Client: The target is an XRE family transcriptional regulator: MSKEQFSFNKGWSQVKNGDISECRAKLMAALGINTRMAFLNRLKGEVEPKVSEAKAIEAVFAEYGIKQVWGGV

The starting minibinder is: SLGESFSDSETDDAIRTLELYAGFDAARLRSMIRRRDRSSSDFADLLAIYNEFKDDGDPPFRRLARAAQIVASAILQ

Predicted starting complex, target first:
Amino acid sequence: MSKEQFSFNKGWSQVKNGDISECRAKLMAALGINTRMAFLNRLKGEVEPKVSEAKAIEAVFAEYGIKQVWGGV
Amino acid sequence: SLGESFSDSETDDAIRTLELYAGFDAARLRSMIRRRDRSSSDFADLLAIYNEFKDDGDPPFRRLARAAQIVASAILQ
């Protein structure tokens, strides 16, 4: 069940082009995933994140000054 | 469909989209096109993106699927 509230595309769309590769790597590490498809499915909100995962995602975006994390396209 | 051809401009835009949104290496994608390389995990990822998101309700994911279609089609020419 894809839900806008589980998507972090709002945060993702704010990452500057020069930071995209690093941010993606940190998000993947925070979620314990290692494939593009797993990342894209999480980004889109196909998977409801655990509380620990949501906090880790928010912490990654905070490193880039991004506070508005959750929301779809 | 993966049998269509696309302009050089469309292919360049598709590579950029894949690089920024999905983390592909642009030089590697161009090398795969030149070599018609269908054996790499990057090619498998292009097919997966196309098939999973081509009918997605969210425009950015449909654009990503379109980009994957364009580059995969170029590799298959």

Consultant: All structures and binding outcomes here are computed, with none measured experimentally.

Client: What does p.Leu20Phe/p.Phe24Gln do? Binder Leu20 rests against target Asn17 and Ile20, and binder Phe24 against target Arg36.

Consultant: Predicted affinity falls sharply, and the variant cannot be placed reliably. Crowding at position 20 or losing the ring beside Arg36 could be responsible. The starting design remains the running best.

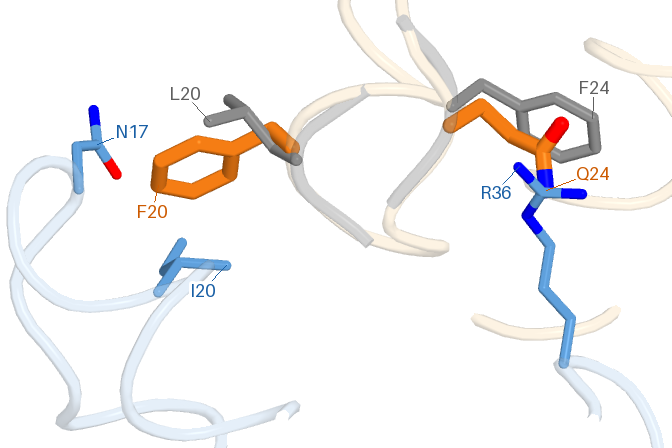
p.Leu20Phe/p.Phe24Gln is laid onto the earlier pose near target Asn17, Ile20 and Arg36, with old side chains gray, new ones orange and target residues blue. Throughout, dashed lines are the polar contacts of just the one model drawn; the text follows the consensus of the predictions, so the two can differ.

Client: And p.Ala48Arg, where the alanine in binder helix 3 touches target Met37?

Consultant: It is predicted to be neutral and is not kept. Arginine also touches Met37, apparently gaining nothing from its length or charge.

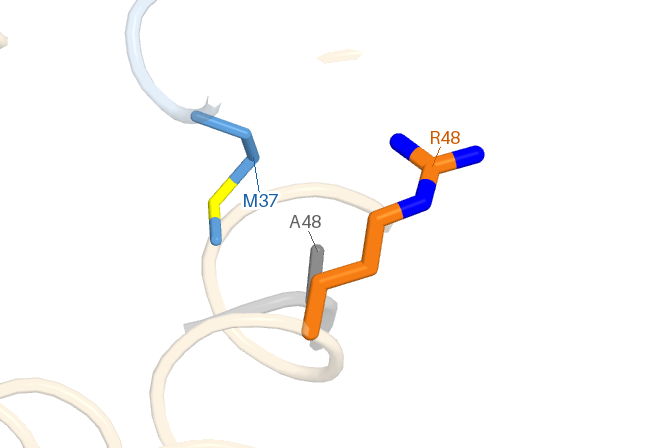
p.Ala48Arg is shown with target Met37.

Client: What about p.Ser39Thr/p.Glu52Thr? Binder Ser39 is in a loop without steady target contact, while Glu52 lies against target Met37.

Consultant: This variant is predicted to bind better and becomes the running best. Thr39 makes no steady contact either, Thr52 still meets Met37, and binder Pro60 loses target Val73. A shorter side chain may suit position 52, but neither replacement can be credited separately.

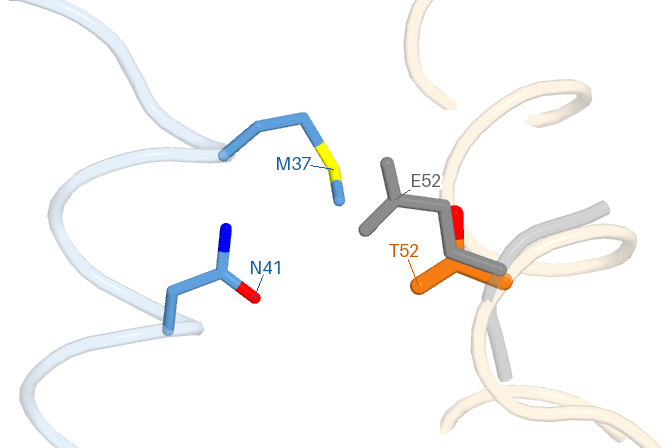
p.Glu52Thr is shown with target Met37 and Asn41.

Client: How does p.Phe24His/p.Phe53Leu fare? Binder Phe24 meets target Arg36, and Phe53 covers target Met37, Leu40 and Lys44.

Consultant: It is computed to be strongly unfavorable, with no dependable binding arrangement. One ring becomes more polar and the other disappears, so nonpolar contact may suffer at both places.

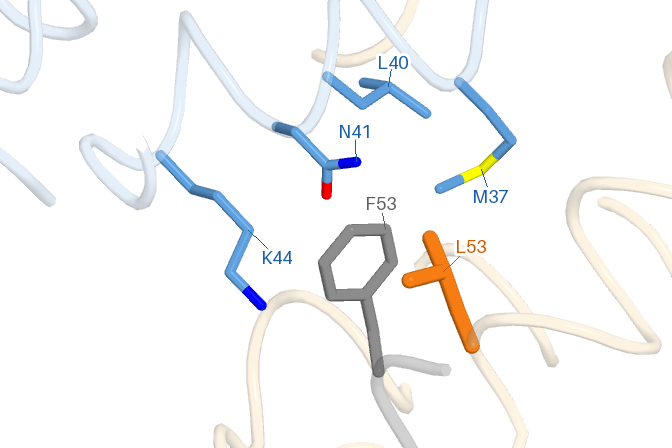
p.Phe53Leu is shown with target Met37, Leu40, Asn41 and Lys44.

Client: Take p.Ala48Gln/p.Phe53Val. Both original residues touch target Met37, and Phe53 also reaches Leu40 and Lys44.

Consultant: Predicted affinity falls. Gln48 keeps Met37, but Val53 reaches only Leu40 and Lys44. Among other shifts, binder Asp58 loses its salt bridge to Lys44. Valine may be too short to span this patch, though glutamine could contribute.

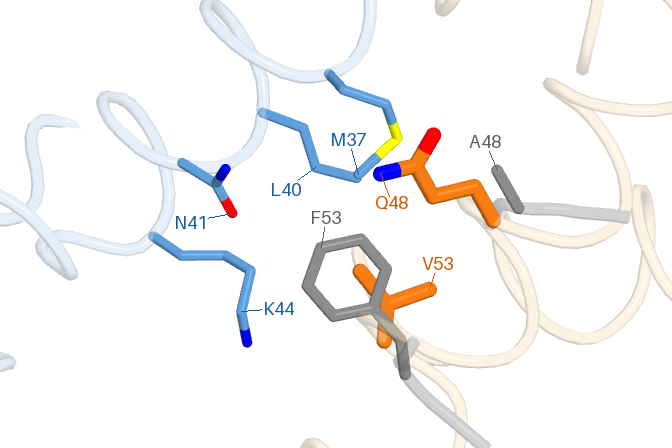
p.Ala48Gln/p.Phe53Val is shown with target Met37, Leu40, Asn41 and Lys44.

Client: What happens with p.Pro60Phe? This proline in binder helix 4 only grazes target Asn9 and Gly72.

Consultant: Predicted affinity rises, making this the running best. Phe60 settles against target Trp12 and Leu43, probably covering nonpolar surface that proline could not reach. Binder Tyr21 and Phe61 gain target Ile20 and Leu40 respectively, and binder Asp58 trades its Lys44 salt bridge for a hydrogen bond to target Asn9.

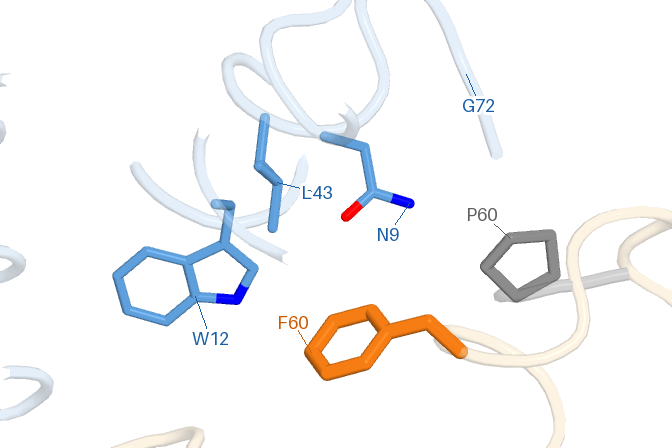
p.Pro60Phe is shown with target Asn9, Trp12, Leu43 and Gly72.

Client: And p.Gly23Thr, at a binder loop glycine that brushes target Arg24 and Arg36?

Consultant: The variant is predicted to bind worse. Thr23 contacts Arg24 and hydrogen-bonds to Arg36 through its backbone, but binder Thr52 and Phe53 lose target Met37. The loop may need glycine's flexibility to seat the binder well.

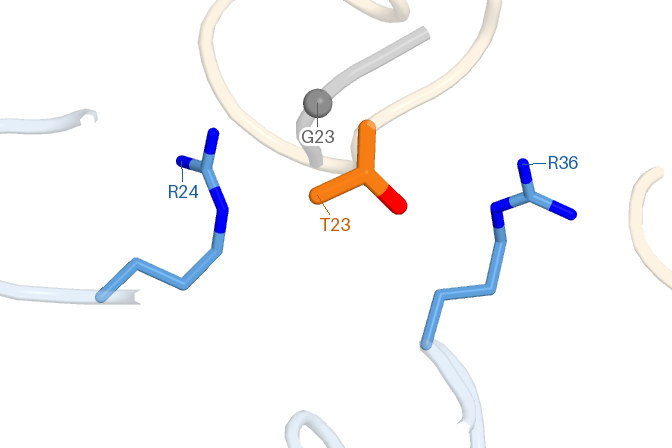
p.Gly23Thr is shown with target Arg24 and Arg36.

Client: What of p.Ile49Trp? The isoleucine in binder helix 3 sits against target Leu40.

Consultant: That is predicted to be severely deleterious, and the placement becomes uncertain. Tryptophan is probably too bulky for the space between the helices.

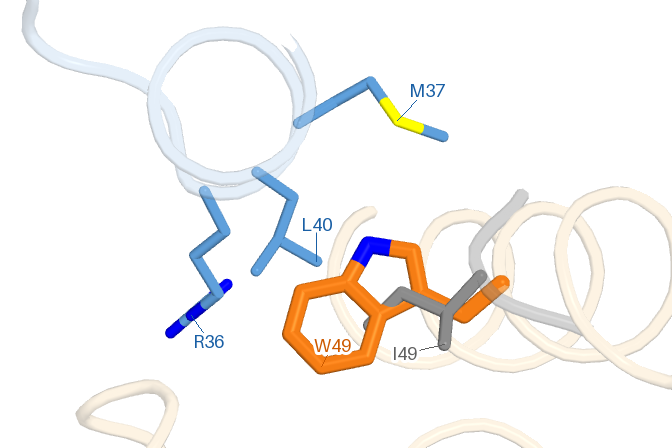
p.Ile49Trp is shown with target Arg36, Met37 and Leu40.

Client: How about p.Phe53Ala, at the ring covering target Met37, Leu40 and Lys44?

Consultant: It is computed to be unfavorable. Ala53 merely skims Lys44, and binder Phe61 loses Leu40. Binder Ile49 picks up Met37, but a methyl group presumably leaves too much of the patch uncovered.

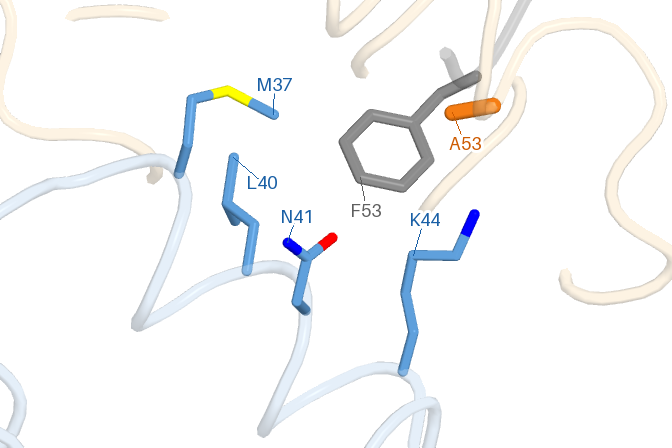
p.Phe53Ala is shown with target Met37, Leu40, Asn41 and Lys44.

Client: Consider p.Tyr21Phe/p.Phe61Tyr. Binder Tyr21 touches target Ile20, and Phe61 touches target Leu40, Leu43 and Lys44.

Consultant: Predicted affinity falls. Phe21 retains Ile20. Tyr61 hydrogen-bonds to target Asn9 and the Lys44 backbone but gives up Leu40, while binder Phe60 loses Leu43. The polar gains may not repay those nonpolar losses, although this pair cannot assign the cause.

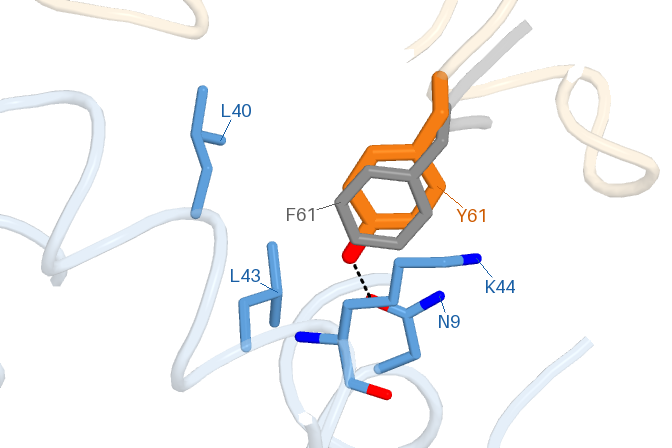
p.Phe61Tyr is shown with target Asn9, Leu40, Leu43 and Lys44.

Client: And p.Ile49Val/p.Phe61Ile? Both original residues meet target Leu40, with Phe61 also against Leu43 and Lys44.

Consultant: This variant is predicted to bind far worse and has no trustworthy placement. Both side chains shrink, perhaps leaving a gap around Leu40.

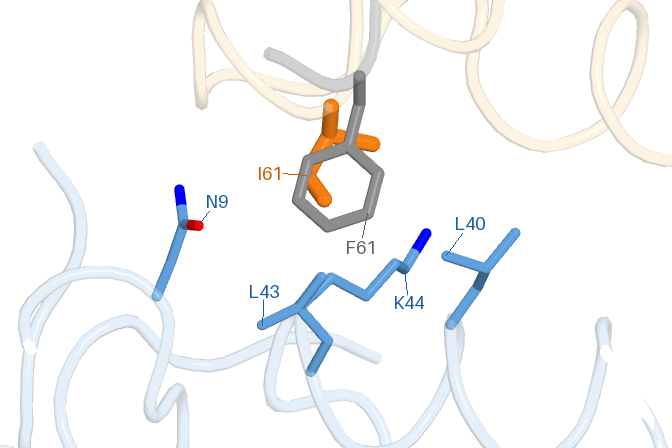
p.Phe61Ile is shown with target Asn9, Leu40, Leu43 and Lys44.

Client: What does p.Phe53Leu do alone, replacing the ring on target Met37, Leu40 and Lys44?

Consultant: It is predicted to be deleterious. Leu53 holds only Lys44, and binder Thr52 and Phe61 lose Met37 and Leu40 respectively. Together with valine and alanine, this suggests that the position needs a broad ring as well as hydrophobicity.

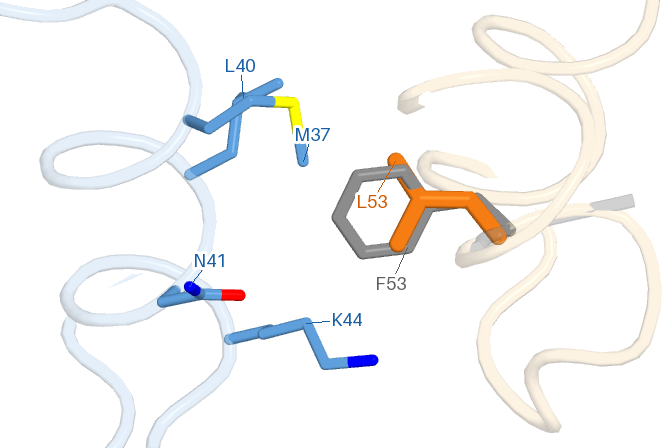
p.Phe53Leu is shown with target Met37, Leu40, Asn41 and Lys44.

Client: And p.Phe61Tyr alone, where phenylalanine meets target Leu40, Leu43 and Lys44?

Consultant: Predicted affinity falls steeply. Tyr61 again bonds to target Asn9 and the Lys44 backbone and leaves Leu40, but now binder Phe60 loses both target Trp12 and Leu43. Satisfying the hydroxyl may displace the neighboring ring. Phe21 seems to have softened the effect earlier, for reasons the contacts leave unclear.

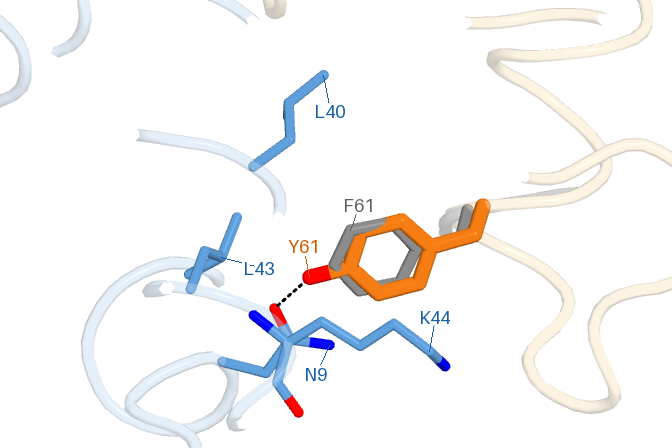
p.Phe61Tyr is shown with target Asn9, Leu40, Leu43 and Lys44.

Client: What about p.Glu19Tyr/p.Ala22Gly in binder helix 1? Glu19 grazes target Arg24, and the Ala22 backbone hydrogen-bonds to target Arg36.

Consultant: The pair is computed to be unfavorable. Both contacts persist, although binder Asp58 loses its bond to target Asn9. Glycine might loosen the helix, or losing the charge near Arg24 might matter; the contacts cannot decide.

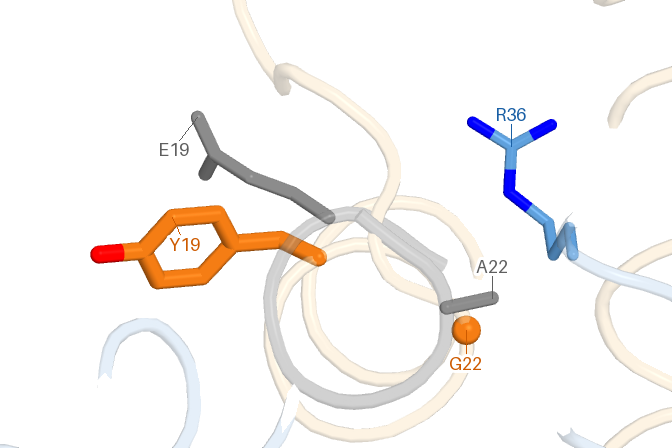
p.Glu19Tyr/p.Ala22Gly is shown with target Arg36.

Client: How does p.Ala26Arg fare? This alanine in binder helix 2 has no steady target contact.

Consultant: Predicted affinity is essentially unchanged, so the running best stands. Arg26 finds no steady partner either, which likely explains the result.

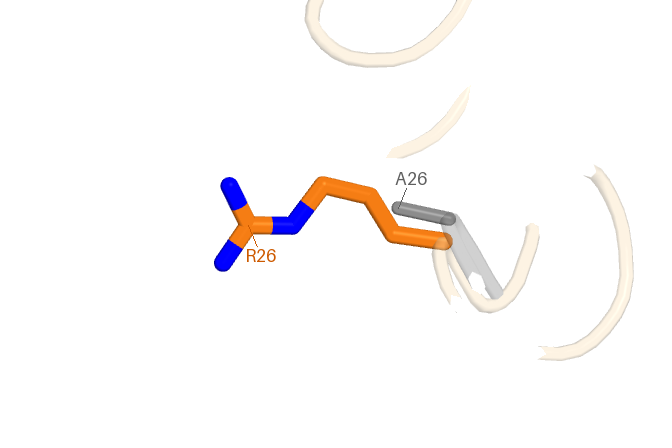
p.Ala26Arg is shown, with no target residue close enough to draw.

Client: And p.Thr52Asp, where the binder's threonine touches target Met37?

Consultant: It is computed to be favorable and becomes the running best. Asp52 only brushes Met37 and target Lys44. Binder Asp45 fits against target Arg36 and Ile49 gains Met37, while Phe61 loses Leu40. A short acidic side chain may suit the positive charge nearby, but it forms no salt bridge, so that explanation is tentative.

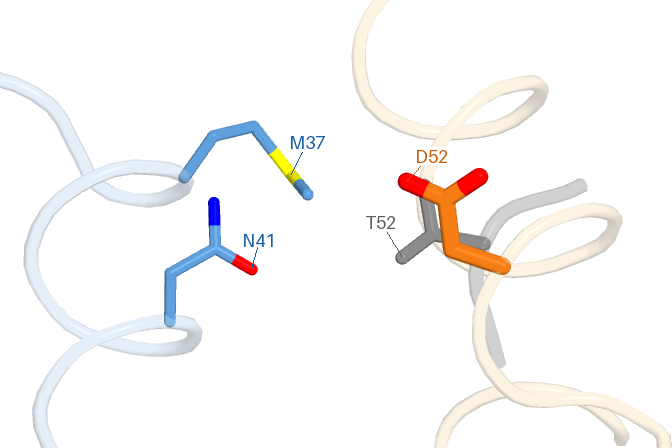
p.Thr52Asp is shown with target Met37 and Asn41.

Client: What happens with p.Asp45Leu? Binder Asp45 lies against target Arg36 and forms a salt bridge with it.

Consultant: The variant is predicted to bind much worse. Leu45 touches Arg36 and target Met37, but the salt bridge disappears, as do the backbone bonds from binder Ala22 and Gly23 to Arg36. The aspartate probably holds the arginine in position for those bonds.

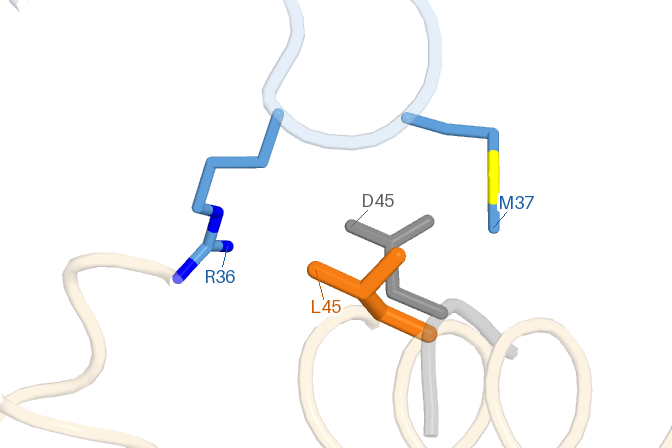
p.Asp45Leu is shown with target Arg36 and Met37.

Client: Which design comes out best overall?

Consultant: The one carrying p.Ser39Thr/p.Glu52Asp/p.Pro60Phe, which is predicted to bind far better than the start, with a confidently modelled interface: SLGESFSDSETDDAIRTLELYAGFDAARLRSMIRRRDRTSSDFADLLAIYNDFKDDGDPFFRRLARAAQIVASAILQ

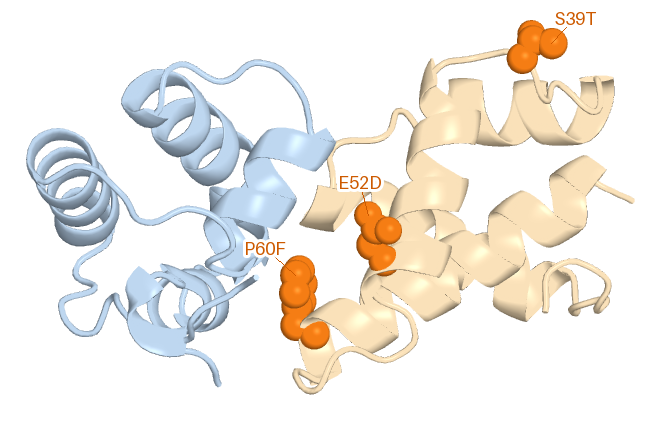
The final complex shows the target in pale blue, the binder in pale orange and the side chains that differ from the start as orange spheres.

Client: What does this target want from a binder?

Consultant: The predictions favor close nonpolar coverage of target Trp12, Met37, Leu40 and Leu43. On the binder, that means phenylalanine at 53, 60 and 61 and a medium-sized isoleucine at 49, supported by Leu64. Binder Leu20 and Tyr21 cover target Ile20.

They also favor acidic partners for the target's positive charges: binder Asp42 and Asp45 for Arg36, and Asp56 for Lys44. Arg36 is further held by the binder's Phe24 ring and the backbone of Ala22 and Gly23, while binder Asp58 bonds to target Asn9. Aspartate is preferred at binder position 52, and positions 26 and 48 tolerate arginine without predicted gain.

The predictions argue against shrinking binder Phe53, putting tryptophan at 49, adding a hydroxyl at 61, using threonine at 23 or trading the charge at 45 for leucine. Changes at 19, 20, 22 and 24 fare poorly too, though only ever in pairs. A new contact appears to help only when the important ones around it survive.